User: What surface of the target, a cupin domain-containing protein from an Actinomycetes bacterium, does this minibinder cover?

Target: MKYVSKQELTTDGATGEGGIAGLSLTWLQGPHTNDELDVGIANVQPGASTPAHVHHKGQVIVTVEGRGYVLTGSGERIETSAGDVVICPAGETHTHGSVGDERWAHLTITTGTHGVGE

Starting binder: SRAARRYREQAAFLRLQMASGVDYLAREAGLSPREARRVKREVAPLFDEYLRRDGLDPDPAMAFMRREFRRAVRRIQ

The predicted pose of the binder on its target:
């Protein structure tokens, strides 16, 4: 069993390590190639977003701090704030990023890896 | 071009996941922060070459990263 406090989740890791400015990711568990849960915390600076991608077994996004959006390949867009949960079904292409001038901190929970989206 | 930009964006996303994956594996293996940085410096260029040669499929790319992580740790120890 692992415990991670809210304070640890919201610690600003806002360096674009590895190639995307303003986007950081810390794996709390994973990534795996089995059926175990992959659990990460992402920190998204204003103006930053992911490229389009898909989670083959779906994804749960839980906003911890700030505001974000999720935009699907079909054009559906929602905004999410602290305490909100977004459930992305398997095979849905999406992009997600920060809203406004605040950092967006969110959990991502998946099993398996993502694919390239359109 | 649009295709080249899309490739760069997807490769950058995979590099982010590789870097955070190495950090996770280093913590689980009990590496010091210095050792973790050294391992990451060794794995990153190999991962970039892998993506250029073998494509952007995340599952094989992450499997390659895990293999190269283990090799790098053995060289340190």
């Amino acid at each position: 069993m692992k415990y991670v406090s809210k304070q640890e989740l919201t610690t600003d890791g806002a360096t674009g390590e590895g190639g995307i400015a303003g986007l950081s990711l810390t794996w709390l568990q994973g990534p795996h190639t089995n059926d175990e849960l992959d659990v990460g915390i992402a920190n998204v600076q204003p103006g930053a977003s992911t490229p389009a991608h898909v989670h083959h077994k779906g994804q749960v996004i839980v906003t911890v701090e700030g505001r974000g959006y999720v935009l699907t390949g079909s054009g559906e867009r929602i905004e999410t704030s602290a305490g909100d949960v977004v459930i992305c079904p398997a095979g849905e292409t999406h992009t997600h990023g920060s809203v406004g001038d605040e950092r967006w901190a969110h959990l991502t929970i998946t099993t398996g890896t993502h694919g390239v989206g359109e | 071009s649009r295709a080249a930009r899309r490739y760069r964006e997807q490769a950058a996303f995979l590099r982010l996941q590789m870097a955070s994956g190495v950090d996770y594996l280093a913590r689980e293996a009990g590496l010091s922060p210095r050792e973790a940085r050294r391992v990451k410096r060794e794995v990153a260029p190999l991962f970039d070459e892998y993506l250029r040669r073998d494509g952007l499929d995340p599952d094989p790319a992450m499997a390659f990263m895990r293999r190269e992580f283990r090799r790098a740790v053995r060289r340190i120890q």

Advisor: Its first helix lies along the target's L23–Q29 strand and nearby loops, while its third meets target P31 and T113–G115. All structures and outcomes here are computed, not measured. Each variant is compared with the parent, the best design so far.

User: Binder D59, in the third helix, hydrogen-bonds to target T113. With D59L, is binding tightened or loosened?

Advisor: Tightened, by the look of the prediction. Leucine gives up the hydrogen bond but rests against target T33 and T113, whose methyl groups probably suit a nonpolar neighbor. This becomes the parent.

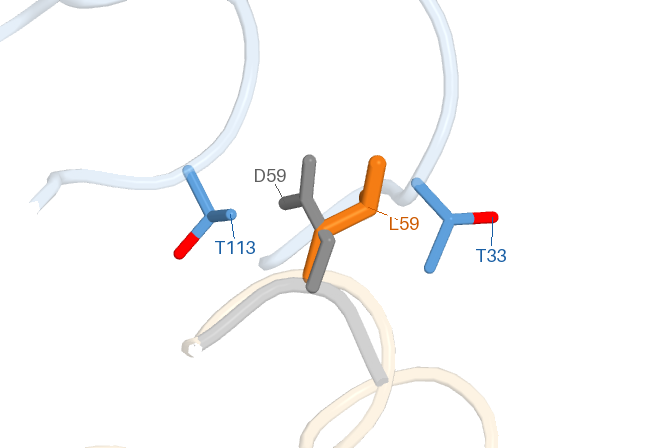
D59L beside target T33 and T113, with the old side chain gray, the new one orange and target residues blue. Throughout, dashed lines are the polar contacts of just the one model drawn; the text counts only contacts that most of the models share.

User: Binder F13, in the first helix, nestles among target I20, T50, P51, H53 and H114. Does F13Y leave binding intact?

Advisor: Yes, essentially untouched in the prediction. Tyrosine keeps those neighbors and adds target L23. The site seems to accept the hydroxyl without rewarding it, so F13 stays.

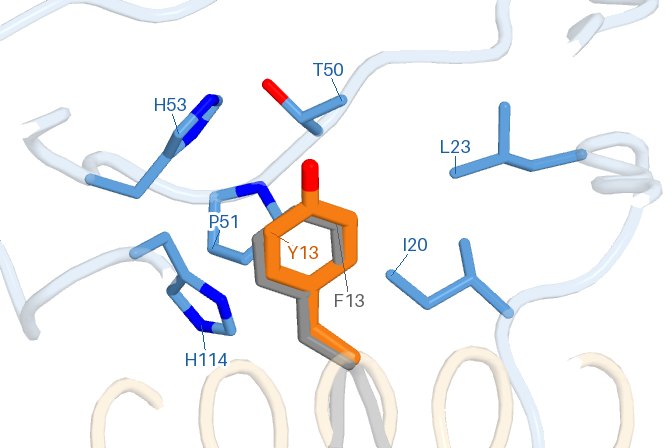
F13Y with target I20, L23, T50, P51, H53 and H114.

User: Would F13L, D23Y, R27M and P58N make the binder better? Besides F13's contacts, binder R27 hydrogen-bonds to target W27's backbone, P58 lies against target T113–G115, and D23 has no lasting partner.

Advisor: Probably not; it is predicted to be worse. Binder L13 misses target T50 and H114, and M27 loses the backbone bond, though N58 bonds to target H114. Either loss could matter, but the swaps aren't separated.

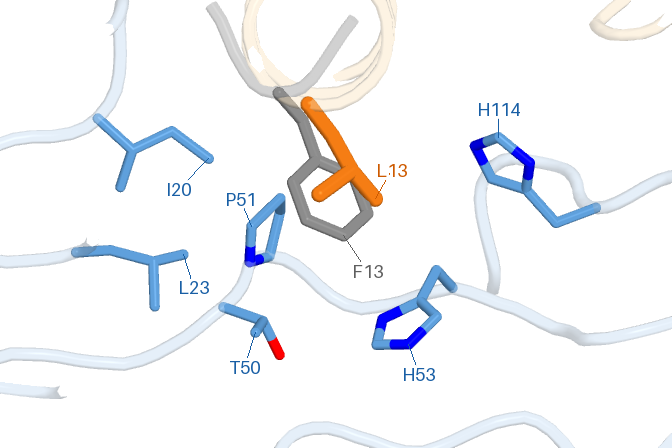
F13L with target I20, L23, T50, P51, H53 and H114.

User: Binder R6 bonds to target G117's backbone, Q17 bonds to target H114, and Y24 covers target L28–G30. With R6Y, Q17V, D23M and Y24L, does binding tighten or loosen?

Advisor: Predicted binding loosens greatly, and the binder cannot be placed reliably. Removing polar contacts and an aromatic ring together may be too much, but no single swap can be blamed.

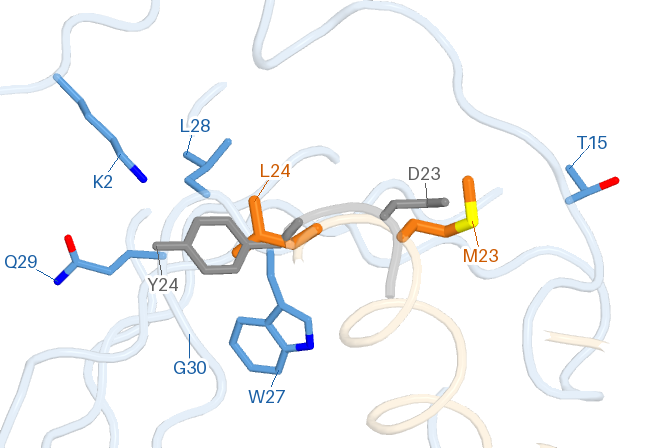
Y24L and D23M with target K2, T15 and W27–G30.

User: Does binding survive S20I, K40T and P58L? Binder S20 touches target L25 and W27 and bonds to L25's backbone, P58 meets target T113–G115, and K40, in the second helix, has no regular partner.

Advisor: No, predicted binding is badly impaired, with no trustworthy placement. Larger side chains at binder positions 20 and 58 might crowd the target, though that is only inference.

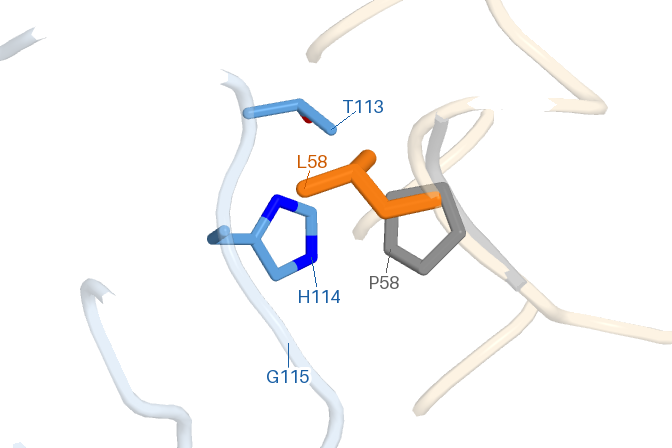
P58L, laid onto the parent's pose, with target T113, H114 and G115.

User: Would D23Y alone help, where the binder's aspartate makes no consistent contact?

Advisor: Probably not; the prediction looks worse. Tyrosine finds no partner either. Binder Q17 and Y24 gain contact with target W27, but R6 and R27 lose their bonds to the target backbone, so the harm may be indirect.

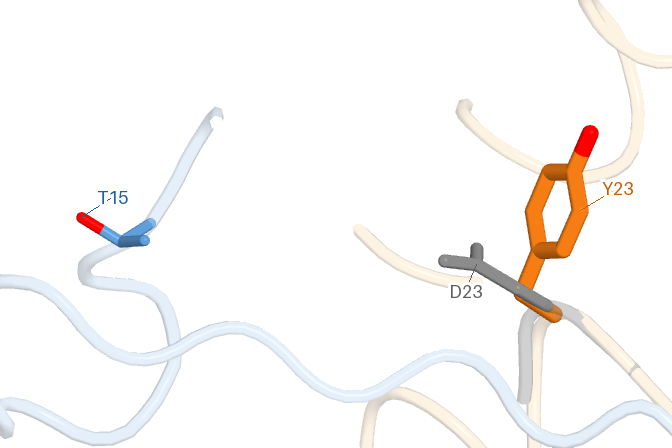
D23Y with target T15.

User: Binder A19 grazes target E17, S20 sits against target L25 and W27, and Y24 covers target L28–G30. Do A19M, S20A and Y24Q tighten or loosen binding?

Advisor: Seemingly neither, as predicted. Binder M19 still only grazes, A20 keeps target L25, and Q24 moves to target W27. Binder Q17 gains contacts with that strand, perhaps offsetting the losses. The parent stays.

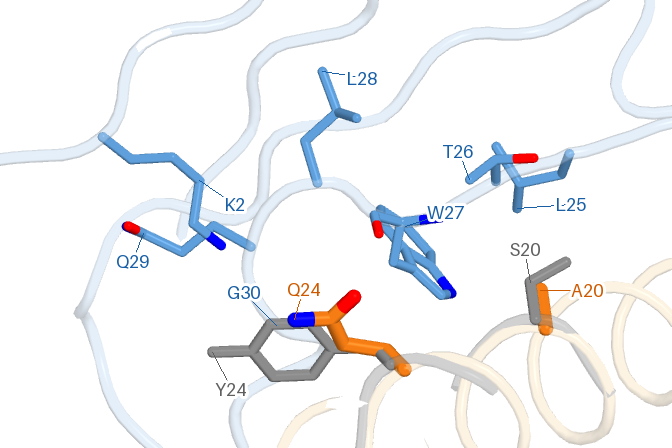
Y24Q and S20A with target K2 and L25–G30.

User: Do Q10G, F13G and R66M leave binding intact? Binder Q10 touches target V116 and bonds to A52's backbone, F13 fills its site by target P51, and R66 bonds to target P31's backbone.

Advisor: No, the predicted loss is large, and no dependable complex emerges. Glycines remove side-chain contacts and tend to destabilize helices, which could explain it, though R66M may contribute.

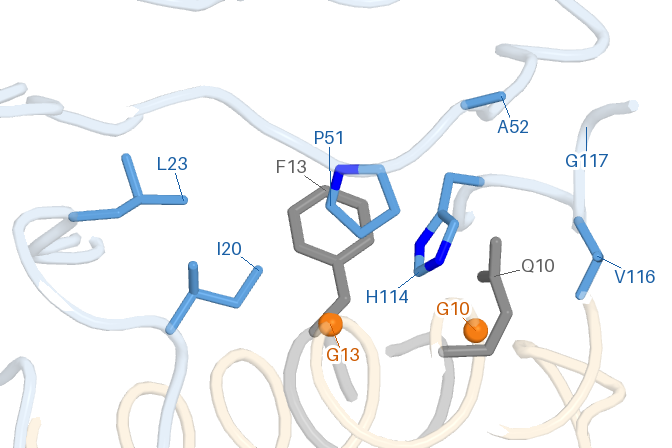
F13G and Q10G, laid onto the parent's pose, with target I20, L23, P51, A52, H114, V116 and G117.

User: Would R6K, Y24I, R27M and R66M improve it? Those binder arginines bond to the target backbone at G117, W27 and P31, respectively, and Y24 lies over target L28–G30.

Advisor: Probably not; it is predicted to be far worse. Binder K6 keeps its bond and I24 shifts to target W27. M27 loses contact, while M66 leans on target P31 and T33. Methionine cannot donate arginine's side-chain hydrogen bonds, a plausible cause.

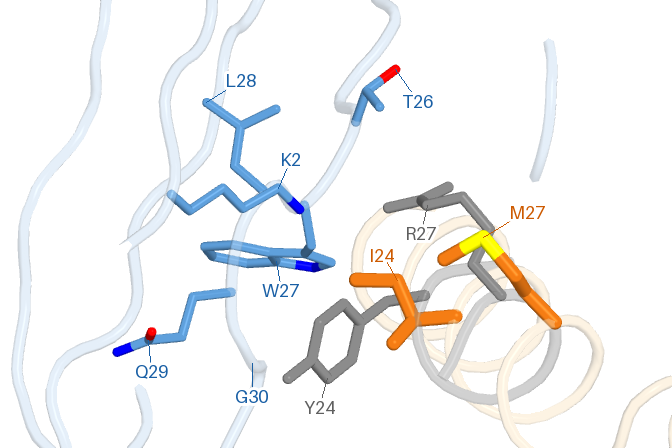
Y24I and R27M with target K2 and T26–G30.

User: With F13Y, R27F and L59I, is binding tighter or looser? Binder F13 sits by target P51, R27 bonds to target W27, and L59 touches target T33 and T113.

Advisor: Much looser in the prediction, which finds no convincing arrangement. F13Y alone is tolerated, so suspicion falls on losing the arginine, on isoleucine's different branching, or on the combination.

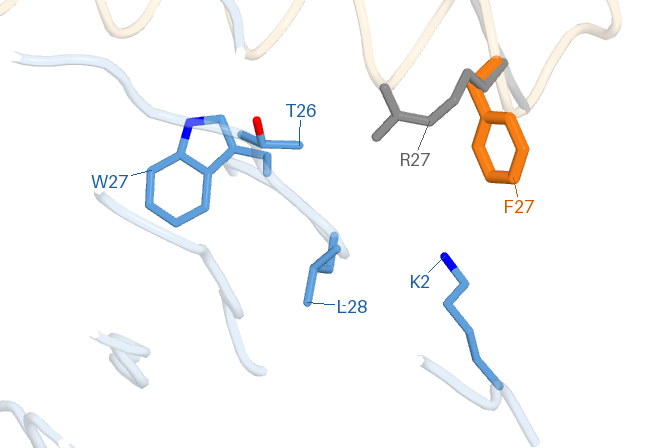
R27F, laid onto the parent's pose, with target K2, T26, W27 and L28.

User: Binder L56, in a loop, brushes target V116, while M62 rests on target P31 and A63 skims target T33. Is binding preserved with L56E, M62H and A63F?

Advisor: No, it is predicted to suffer. Binder H62 touches target P31 and T113, and F63 meets T33, but E56 has no partner and binder R6, S20 and P58 lose contacts. The added bulk may unsettle the fit.

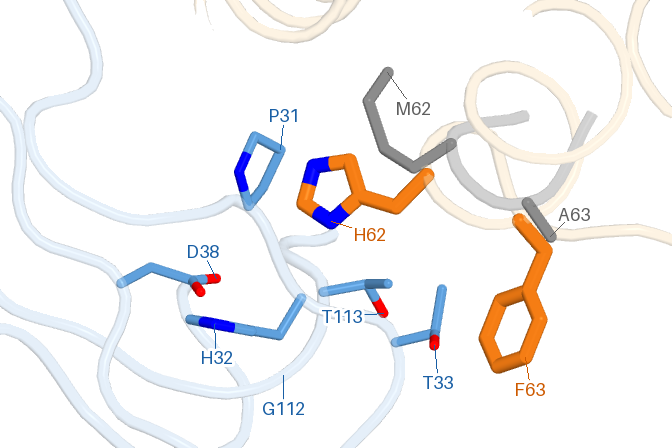
M62H and A63F with target P31, H32, T33, D38, G112 and T113.

User: Would Q10H, Q17E and M62F make it better? Binder Q10 meets target A52 and V116, Q17 bonds to target H114, and M62 touches target P31.

Advisor: Probably, yes, going by the prediction. Binder H10 lies against target G115 and V116. E17 still bonds to target H114, touches L25 and W27, and bonds to W27 through its own backbone. F62 stays on target P31. Glutamate pairs well with histidine, and aromatic rings with proline, but credit is shared. This is the new parent.

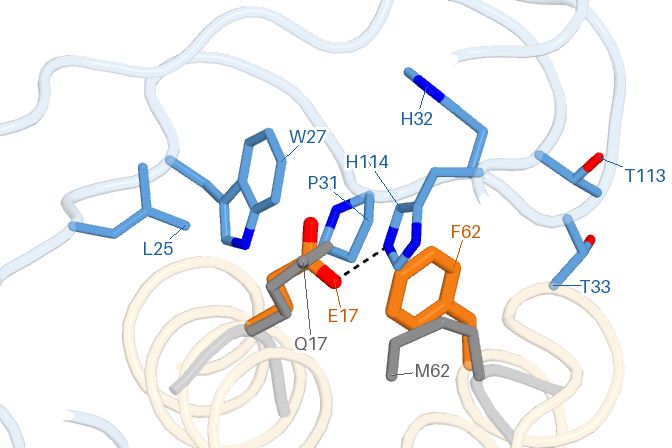
Q17E and M62F with target L25, W27, P31, H32, T33, T113 and H114.

User: Binder L16 lies against target L23 and L25. Does L16W tighten or loosen binding?

Advisor: It loosens it, by the look of the prediction. Tryptophan additionally reaches target G18, I20 and S24, but binder F13 loses target I20 and L23, and L59 loses target T33. The large ring seems to compete with F13 for space.

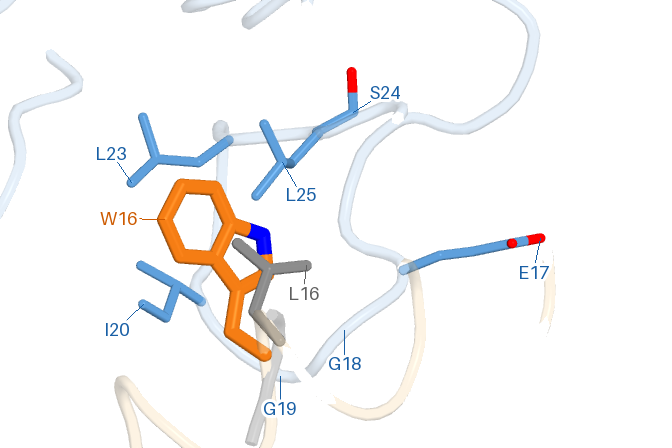
L16W with target E17–I20 and L23–L25.

User: Do E9Q, M18R, S20A and P58S leave binding intact? Binder E9 touches target P51, M18 has no stable partner, S20 bonds to target L25, and P58 touches target H114.

Advisor: Yes, and they are predicted to improve it. Binder Q9 keeps target P51, R18 grazes target E17, and A20 fits against target L25 and W27. S58 hydrogen-bonds to target T113 and H114 using side chain and backbone. Serine offers a hydroxyl and a backbone NH that proline lacks, a plausible but unisolated benefit. All four swaps carry forward.

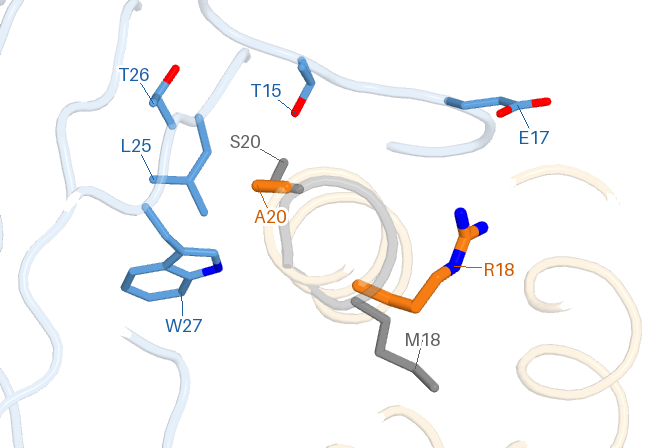
S20A and M18R with target T15, E17, L25, T26 and W27.

User: Binder R27 still bonds to target W27's backbone. Would R27L be an improvement?

Advisor: Probably not; it looks far worse in the prediction. Leucine loses contact and the binder settles differently, with A12, S58 and L59 losing contacts too. The arginine probably anchors the helix, consistent with every variant replacing it faring worse.

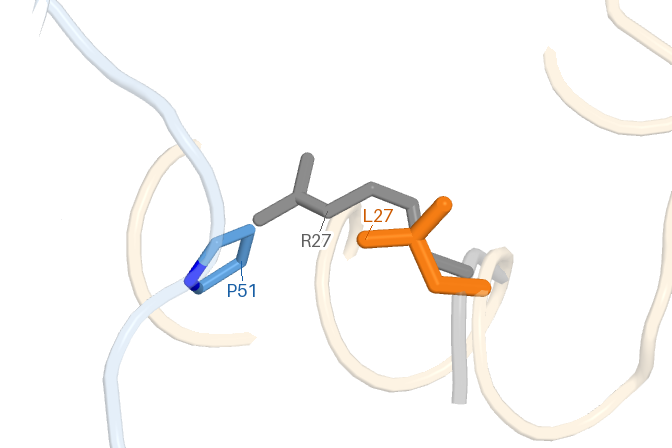
R27L, with the parent laid onto the new pose and target P51 drawn.

User: Binder F62 and M65 rest on target P31, and R66 bonds to its backbone. With F62V, M65W and R66Y, is binding tightened or loosened?

Advisor: Loosened, according to the prediction. All three still engage target P31, and V62 adds target T33. However, binder R15 and S58 lose hydrogen bonds and L59 loses target G112, suggesting that the reshaped helix seats less well.

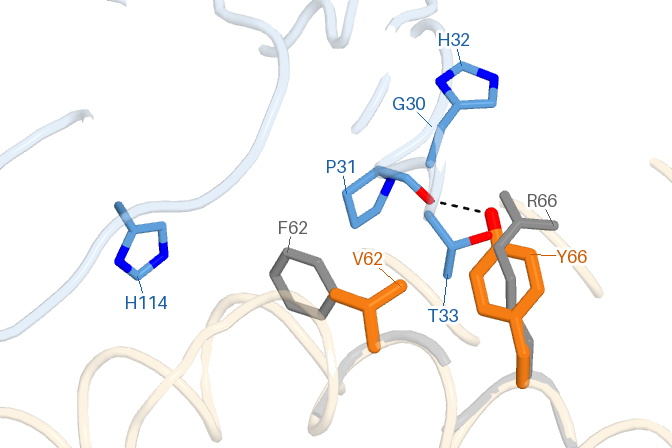
F62V and R66Y with target G30–T33 and H114.

User: Which design comes out best?

Advisor: The one carrying E9Q, Q10H, Q17E, M18R, S20A, P58S, D59L and M62F, predicted to bind far better than the start.

Final binder: SRAARRYRQHAAFLRLERAAGVDYLAREAGLSPREARRVKREVAPLFDEYLRRDGLDSLPAFAFMRREFRRAVRRIQ

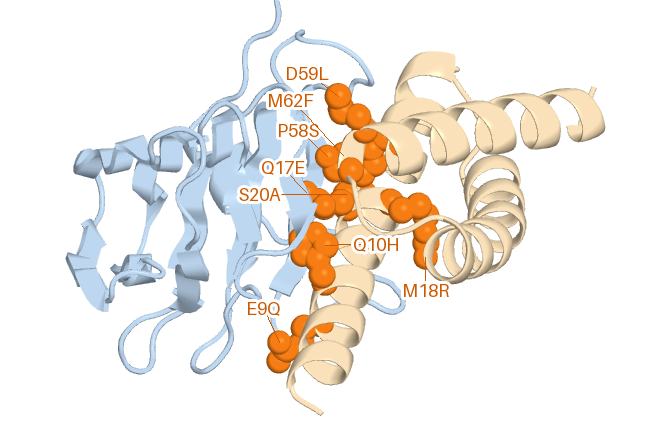
The final complex, target pale blue and binder pale orange, with side chains that differ from the start as orange spheres.

User: What does this target want from a binder?

Advisor: In the binder's first helix, the predictions favor an aromatic ring at 13 beside target I20 and P51, leucine at 16 against target L23 and L25, and arginine at 27 bonding to target W27's backbone. In the third helix, they favor leucine at 59 between target T33 and T113.

With evidence only from combined swaps, they also favor binder H10 by target V116, E17 by target H114, a small residue at 20, S58 bonding to target T113 and H114, and F62 on target P31.

They disfavor nonpolar replacements for binder R27, tryptophan at 16, tyrosine at 23 and, less certainly, glycines at 10 and 13. Extra bulk appears unhelpful when it costs neighboring residues their contacts.